# Side-chain replacements in a minibinder against a Paeniclostridium endonuclease

The starting design was a 79-residue minibinder for which no reliable position on the target could be predicted. The target was a DNA/RNA non-specific endonuclease from Paeniclostridium, or possibly one domain of it.

Target sequence: MFKREKLIFNNKHFQKRVESKIREITCILEKDKLVYKYDTTTKIIVPEDIYKVIEENDTVYIVSLNKTILLIIPNSAFKDISQKNEFVKKIREFNS

Starting design: DDDKIQFKLKFIKITVTSGGGDDDVDDIILKMIKGAARILKILLGDDDDDDDDDDLDDILDRLLKAADNGEMFFFAAPS

Backbone model:
């Protein structure tokens, strides 16, 4: 019974309880920055922060230049595929 | 061309606690975390072709800390 769960058993940090709270944020994509507001915090992502945008497994990943993940947005979080495609297109245009 | 695009999305804040090793993470959240770990493993490029569990543990821990610090956000579909 341990063979299938070998990754999970060897990853002790993932065995910790993960709590999630659903909150609404406002994401504002401007021509030269992505702004999101969360509670009293405003975070700004500028083009210089973004390495690439990856679309895999029905999910959009925004990767930073220091090789971390800035945002993970499942396709289901968008209103429809058209909104997702527009979002991805605008993000990729940051460095045009 | 100066117009902005505004989205209102639901976001899931992930908090890592010292609770008793529970793996009951939502399947969508787990899928997103595993996908992010795989992408980071490829982007970081191992010195050797070493893709054993130690590297994955470090990547997953890094993702959870970033999410807890608000540097990485997971979005759920609107209800």
């Amino acid at each position: 019974m341990f063979k299938r769960e070998k990754l999970i058993f060897n990853n002790k940090h993932f065995q910790k309880r993960v709590e999630s709270k659903i909150r609404e944020i406002t994401c504002i994509l401007e021509k030269d920055k992505l702004v999101y507001k969360y509670d009293t915090t405003t975070k700004i992502i500028v083009p210089e922060d973004i390495y690439k945008v990856i679309e895999e497994n029905d999910t959009v990943y925004i990767v930073s230049l220091n090789k971390t993940i800035l945002l993970i947005i499942p396709n289901s979080a968008f209103k429809d595929i058209s909104q997702k495609n527009e979002f991805v297109k605008k993000i990729r245009e940051f460095n045009s | 061309d100066d117009d902005k695009i505004q989205f209102k999305l639901k976001f899931i804040k992930i908090t890592v606690t010292s609770g008793g090793g529970d793996d009951d993470v939502d399947d969508i959240i787990l899928k997103m975390i595993k996908g992010a770990a795989r992408i980071l493993k490829i982007l970081l490029g191992d010195d050797d072709d070493d893709d054993d569990d130690d590297d994955l543990d470090d990547i997953l821990d890094r993702l959870l800390k970033a999410a807890d610090n608000g540097e990485m956000f997971f979005f759920a579909a609107p209800s």

All structures and outcomes here were computed, and none was measured in a laboratory. In each trial, a script made replacements in the best design so far, termed the template, and the variant was compared with it.

## Trial 1: p.Asp68Glu + p.Phe73His

Binder Asp68 lay in helix 2 and Phe73 in a loop; without a settled pose, neither had assignable contacts. The variant was favored by the calculation and became the template.

His73 packed against target Tyr36, Tyr38 and Lys43, hydrogen-bonded to both tyrosines, and paired its backbone with target Leu70 and Ile72. Glu68 found no lasting partner. A ring capable of hydrogen bonding plausibly suited the tyrosines, although neither replacement was tested alone.

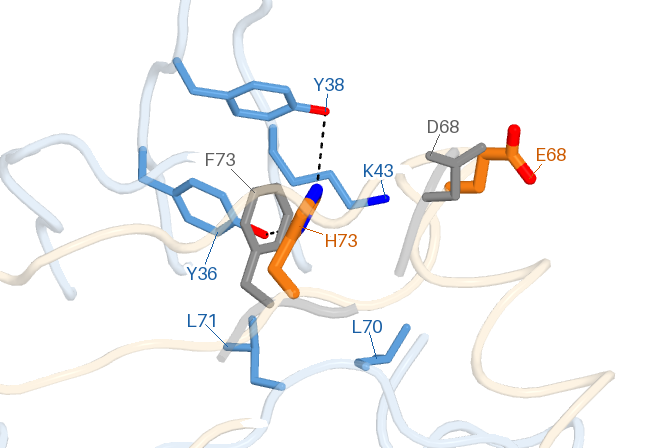
Replacements p.Phe73His + p.Asp68Glu, with old side chains gray, new ones orange, and target Tyr36, Tyr38, Lys43, Leu70 and Leu71 blue. Throughout, dashed lines are the polar contacts of just the one model drawn; the text goes by what most predictions agree on, which may be fewer bonds.

## Trial 2: p.Leu9Ala + p.Ile42Arg

In strand 1, binder Leu9 paired its backbone with target Ile25 and touched Cys27 and Ala77, while Ile42 in helix 1 had no stable target contact. The pair came out ahead in the prediction and was retained.

Ala9 kept only the backbone bond, and Arg42 formed a salt bridge with target Glu56. Binder Ile5 gained packing on target Gln83 and Phe87, though some other contacts lapsed. Charge pairing, a less crowded strand, or both may have helped.

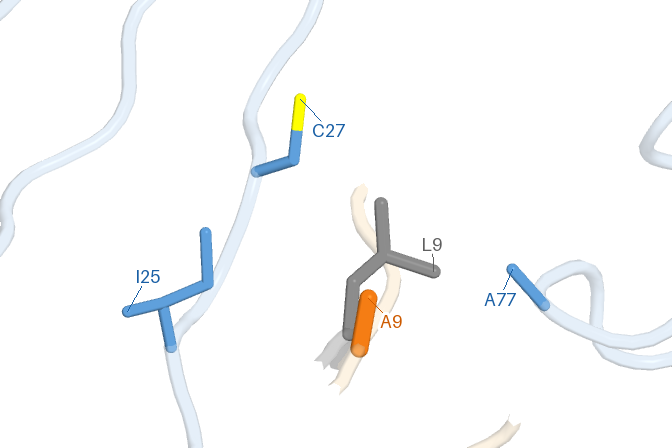
The p.Leu9Ala site with target Ile25, Cys27 and Ala77.

## Trial 3: p.Ile5Met + p.Asp26Leu + p.Ala76Leu

Binder Ile5, in strand 1, bonded to the backbone of target Leu29 and packed among Leu29, Gln83, Glu86, Phe87 and Lys90. Asp26 in helix 1 lacked a steady partner, and Ala76 in strand 2 grazed target Pro74 and Ala77. Superior by the score, this variant became the template.

Met5 kept the same partners. Leu26 brushed target Phe14 and Val18, and Leu76 added a faint contact with target Ile22. Exchanging a charge for a hydrophobic group near nonpolar residues may have helped, but the contributions could not be separated.

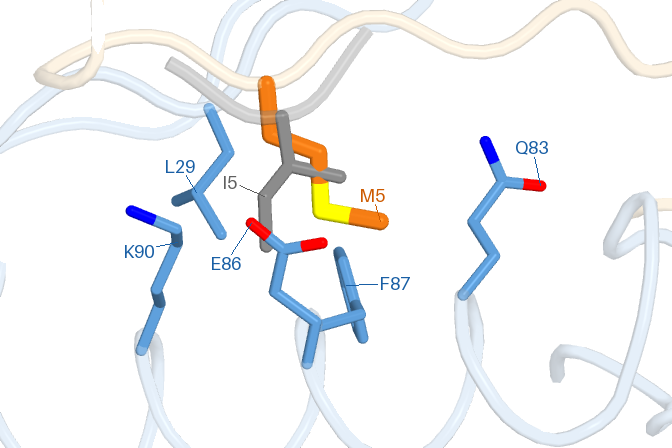
Replacement p.Ile5Met among target Leu29, Gln83, Glu86, Phe87 and Lys90.

## Trial 4: p.Thr17Ser

The binder's loop residue Thr17 shared a backbone hydrogen bond with target Arg17. Serine left the prediction essentially unchanged, and the template stood. The bond persisted, suggesting that threonine's methyl group contributed little.

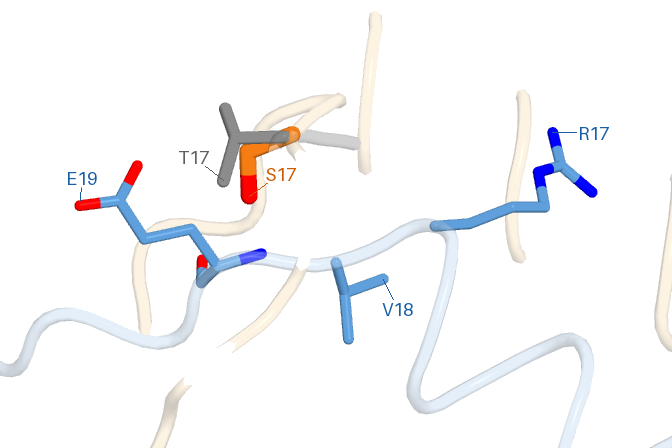
Replacement p.Thr17Ser beside target Arg17, Val18 and Glu19.

## Trial 5: p.Ile14Leu + p.Leu40His + p.Phe75Arg

Binder Ile14 in strand 1 touched target Val18, and Leu40 in helix 1 rested on target Lys67, Thr68 and Ile69. Loop residue Phe75 contacted target Ile25, Cys27, Tyr36, Leu71 and Ile73 and paired with the Ile72 backbone. The variant was far less likely to bind, by the model, and was discarded.

No dependable pose remained. Placing arginine in a largely hydrophobic patch was a plausible cause, though either accompanying replacement could have contributed.

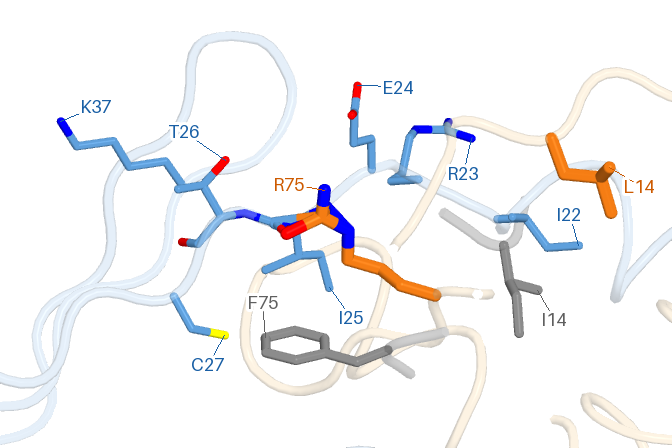
Replacements p.Phe75Arg + p.Ile14Leu with target Ile22 through Cys27 and Lys37.

## Trial 6: p.Asp22Lys + p.Asp54Glu

Binder Asp22, in a loop, had no regular partner, whereas Asp54 in helix 2 formed a salt bridge with target Lys6. The calculation showed no real preference, so the template was kept.

Lys22 skimmed target Arg17, and Glu54 lost the bridge. A new one between binder Lys34 and target Glu5 may have compensated.

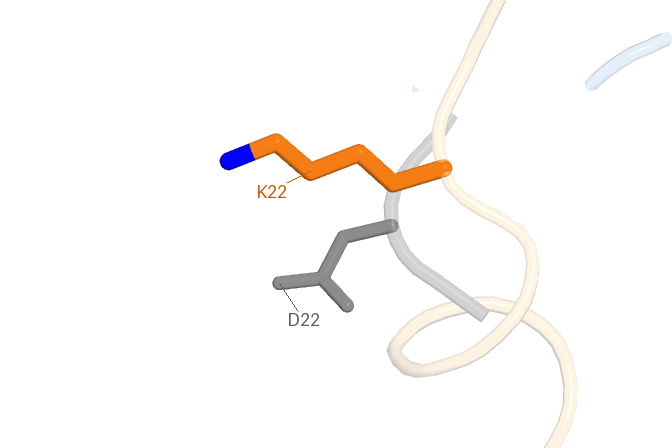
Replacement p.Asp22Lys, with the old binder laid onto the new pose and no target residue near enough to draw.

## Trial 7: p.Thr15Ser + p.Ala77Val

Binder Thr15 in strand 1 paired its backbone with target Glu19, and Ala77 in strand 2 lay against target Ser76. The variant came out behind in the prediction and was dropped.

Both contacts survived, but binder Met5 lost target Lys90. Serine's lower strand propensity might have mattered; the local contacts offered no explanation.

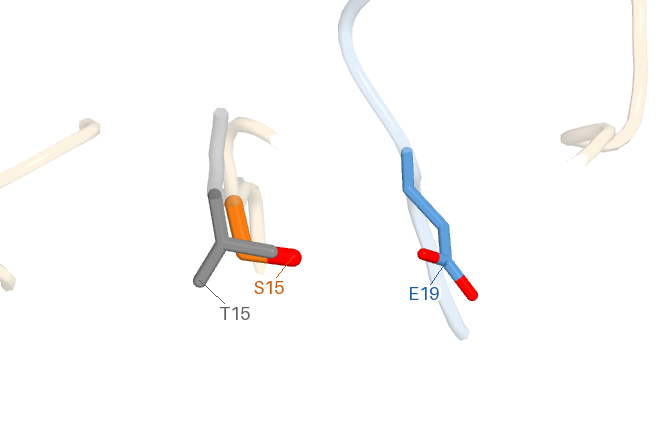
The p.Thr15Ser site with target Glu19.

## Trial 8: p.Leu44Gln + p.Asp58Ser + p.Leu63Tyr

Binder Leu44 in helix 1 packed against target Lys67. In helix 2, Asp58 had no persistent contact and Leu63 just reached target Thr68 and Ile69. The combination was disfavored by the calculation and set aside.

Tyr63 settled against target Ile69, but neither Gln44 nor Ser58 held a contact. Losing the leucine's packing may have outweighed the gains.

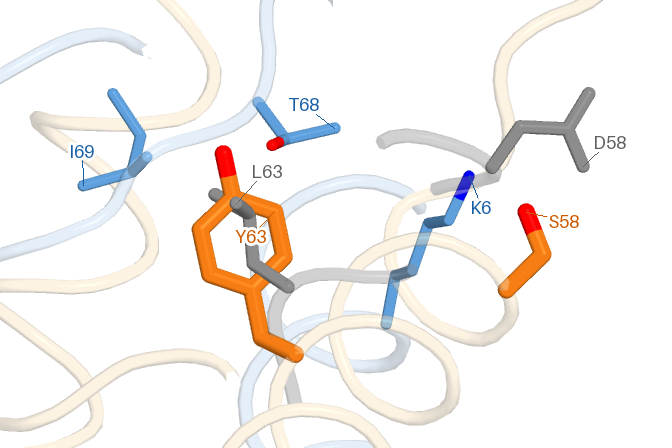
Replacements p.Leu63Tyr + p.Asp58Ser with target Lys6, Thr68 and Ile69.

## Trial 9: p.Lys13Arg + p.Ala77Val

Binder Lys13, in strand 1, bonded to the backbone of target Lys21, while Ala77 in strand 2 touched target Ser76. This pair was far inferior by the score and was rejected.

Both contacts remained. Arg13 gained a hydrogen bond to target Tyr38 but approached the positive charge of target Arg23, and binder Met5 again lost target Lys90. Since trial 7 also carried Val77 and fell less, charge repulsion may have added to the penalty.

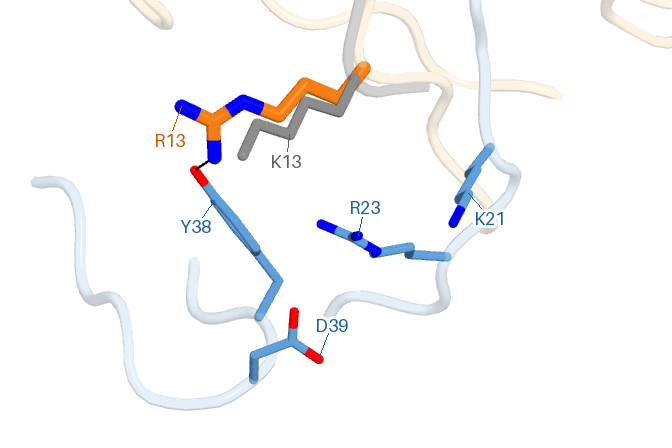
Replacement p.Lys13Arg with target Lys21, Arg23, Tyr38 and Asp39.

## Trial 10: p.Gly19Tyr + p.Ile33Lys

The binder's loop residue Gly19 grazed target Arg17, and Ile33 in helix 1 made no sustained target contact. The variant came out far behind in the prediction and was not kept.

It could no longer be placed reliably. Lysine may have disturbed the binder's own hydrophobic packing, or tyrosine a turn needing glycine's flexibility; the contacts could not decide the matter.

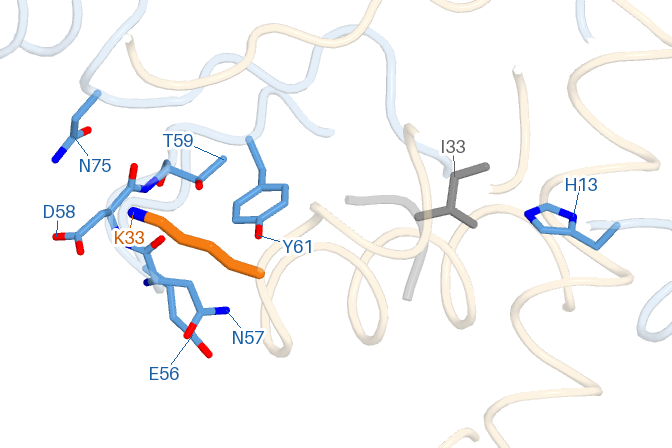
Replacement p.Ile33Lys, with the variant laid onto the earlier pose, and target residues including His13, Glu56, Thr59 and Tyr61.

## Trial 11: p.Lys10Pro + p.Thr17Lys + p.Leu44Phe

Binder Lys10 in strand 1 touched target Ile22, loop residue Thr17 paired with target Arg17, and Leu44 in helix 1 met target Lys67. By the model, the variant was less likely to bind, and the template stayed.

Pro10 made only glancing contacts, Lys17 kept the backbone bond, and Phe44 added target Tyr51 and Val63. Proline lacks an amide hydrogen and fits strands poorly, which may have offset the extra packing.

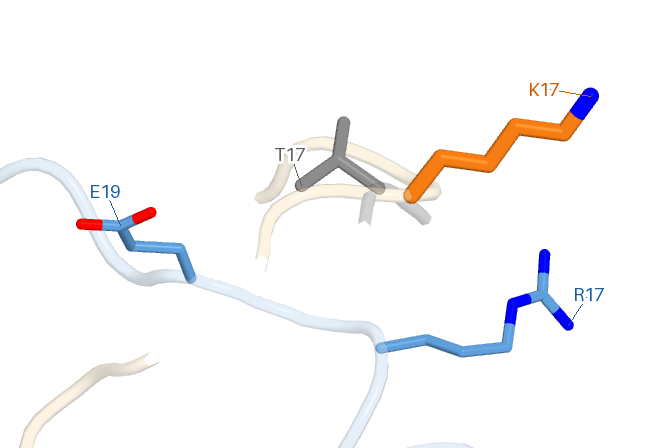
Replacement p.Thr17Lys near target Arg17 and Glu19.

## Trial 12: p.Glu71Asp + p.Ala77Pro

Binder Glu71, in a loop, lightly touched target Lys43, Ile69 and Leu70, and Ala77 in strand 2 met target Ser76. The variant was about level by the score and was not adopted.

Both new residues kept those contacts. Proline was perhaps tolerated here because it lay near the chain's end, outside the main strand pairing.

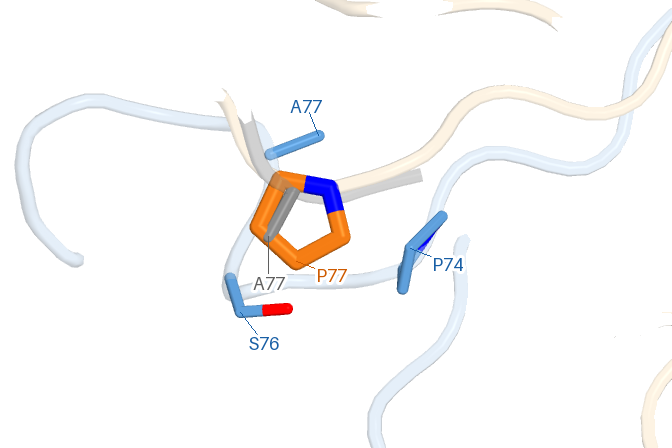
Replacement p.Ala77Pro with target Pro74, Ser76 and Ala77.

## Trial 13: p.Ser18Gly + p.Leu30Phe + p.Ile39Val

The binder's loop residue Ser18 brushed target Arg17. In helix 1, Leu30 lay on target Phe14, and Ile39 on target Ile54, Glu56 and Tyr61. The prediction hardly moved, leaving the template in place.

Gly18 grazed target Lys16, Phe30 shifted to target Asn11, and Val39 retained its partners. Contacts seemed to have been exchanged without net benefit.

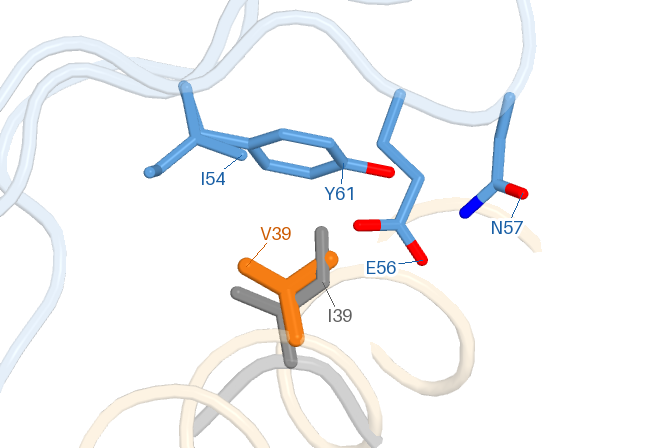
Replacement p.Ile39Val with target Ile54, Glu56, Asn57 and Tyr61.

## Trial 14: p.Ala9Arg

Binder Ala9, in strand 1, made only its backbone bond with target Ile25. Arginine was strongly disfavored by the calculation, and alanine stayed.

Arg9 kept that bond and reached target Ala77. However, binder Met5 lost packing on target Leu29 and Lys90, and binder Thr15 lost its backbone bond to target Glu19. A bulky, charged residue probably displaced the strand, consistent with the gain when alanine replaced leucine in trial 2.

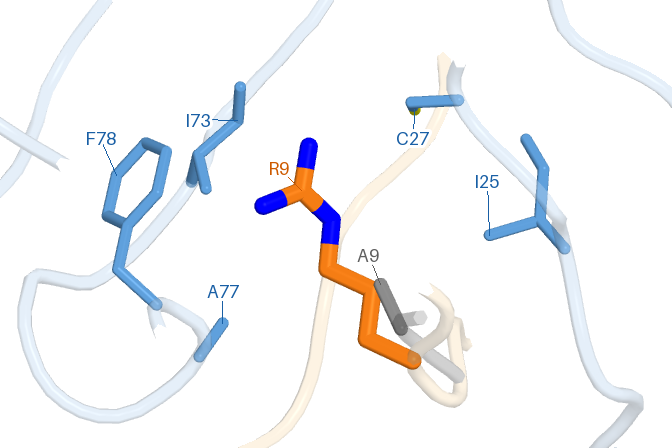
Replacement p.Ala9Arg among target Ile25, Cys27, Ile73, Ala77 and Phe78.

## Trial 15: p.Ile29Ala

Binder Ile29, in helix 1, had no consistent contact with the target. With alanine, the design was far superior by the score and became the template.

Ala29 had no such contact either. Elsewhere, binder Phe11, Lys13 and Thr17 gained packing on target Glu24, Tyr38 and Val18, respectively, while binder Phe75 lost target Leu71 and binder Ala77 lost target Ser76. The effect appeared indirect: a smaller side chain may have let helix and strand settle more favorably.

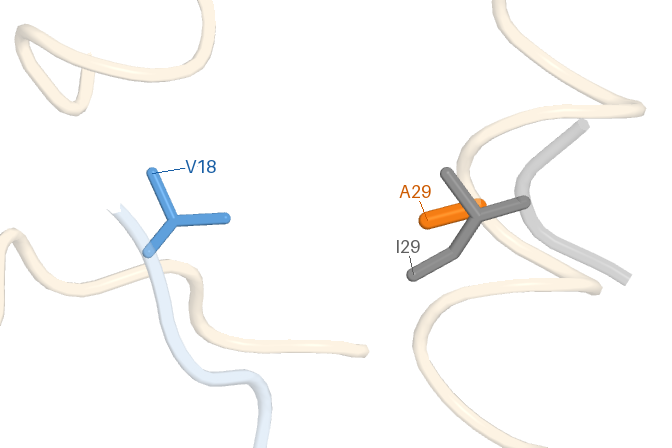
The p.Ile29Ala site with target Val18.

## Trial 16: p.Met32Glu

Binder Met32 extended from helix 1 onto target Ile72 and Pro74. Glutamate made the design much less likely to bind, by the model, and was rejected.

Glu32 merely skimmed target Thr59, and binder Lys13, Ile14 and Thr17 each lost packing. A carboxylate is costly to remove from water and was presumably unsuited to this nonpolar patch.

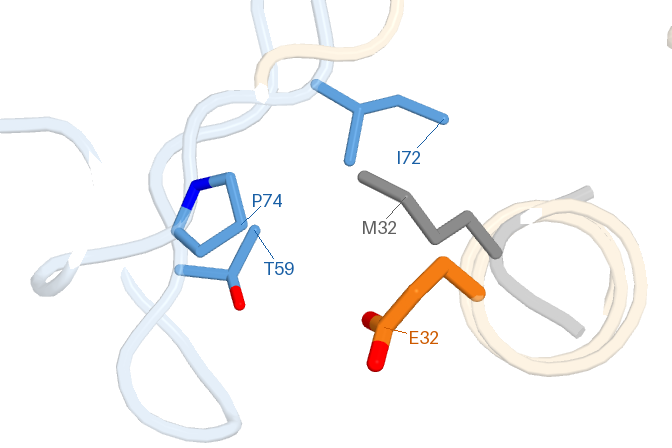
Replacement p.Met32Glu with target Thr59, Ile72 and Pro74.

## Trial 17: p.Met5Ile + p.Phe11Thr

In strand 1, binder Met5 sat among target Leu29, Gln83, Glu86, Phe87 and Lys90, while Phe11 covered target Arg23, Glu24, Ile25 and Tyr38. The variant was inferior by the score and was not retained.

Ile5 kept the same partners. Thr11 preserved the backbone bond to target Arg23 but lost Glu24 and Tyr38. Removing the aromatic ring was a likely cause, although the reversion to isoleucine could also have contributed.

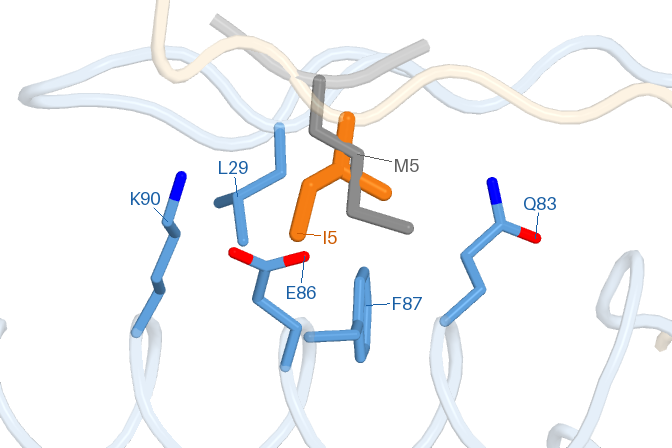
Replacement p.Met5Ile among target Leu29, Gln83, Glu86, Phe87 and Lys90.

## The resulting design and the target's preferences

The best design came from trial 15 and carried p.Ile5Met + p.Leu9Ala + p.Asp26Leu + p.Ile29Ala + p.Ile42Arg + p.Asp68Glu + p.Phe73His + p.Ala76Leu. It came out far ahead of the start in the prediction, with a confidently modelled interface.

Final design: DDDKMQFKAKFIKITVTSGGGDDDVLDIALKMIKGAARILKRLLGDDDDDDDDDDLDDILDRLLKAAENGEMHFFLAPS

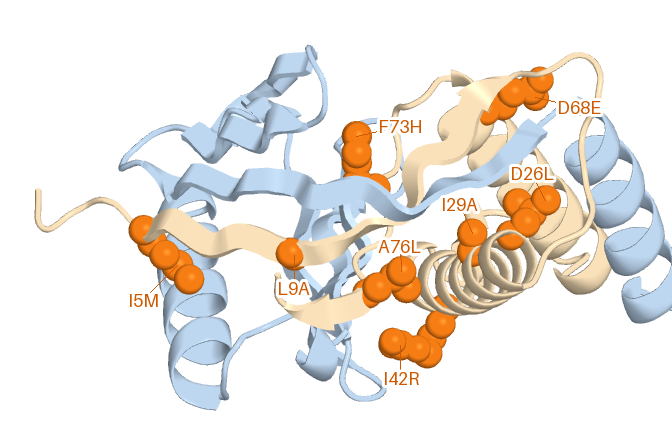
The whole final complex, with the target pale blue, the binder pale orange, and side chains differing from the start as orange spheres.

The predictions favored a binder whose residues 5 to 17 paired, through alternate backbone positions, with the target stretch from Leu29 back to Arg17. Along this strand, the preferred design had large hydrophobic residues at Met5, Phe7 and Phe11, and a small one at Ala9. A second anchor paired with target Leu70 and Ile72, with binder His73 offering a polar ring to target Tyr38 and binder Phe75 covering a hydrophobic patch.

On the binder's helices, the calculation favored a small residue at position 29 and nonpolar methionine at 32. Binder Leu26, Ile39, Leu40 and Leu44 supplied further packing, while Arg42 and Glu68 complemented target Glu56 and Arg17, although none of these was tested alone.

The clearest changes to avoid were arginine at binder position 9 and glutamate at 32. Combinations containing Pro10, Thr11, Arg13, Tyr19, Lys33, Arg75 or Val77 in the binder were also disfavored, with individual blame less certain. Overall, the predictions favored an uncrowded strand pairing, nonpolar side chains on nonpolar patches, and charges placed beside opposite charges.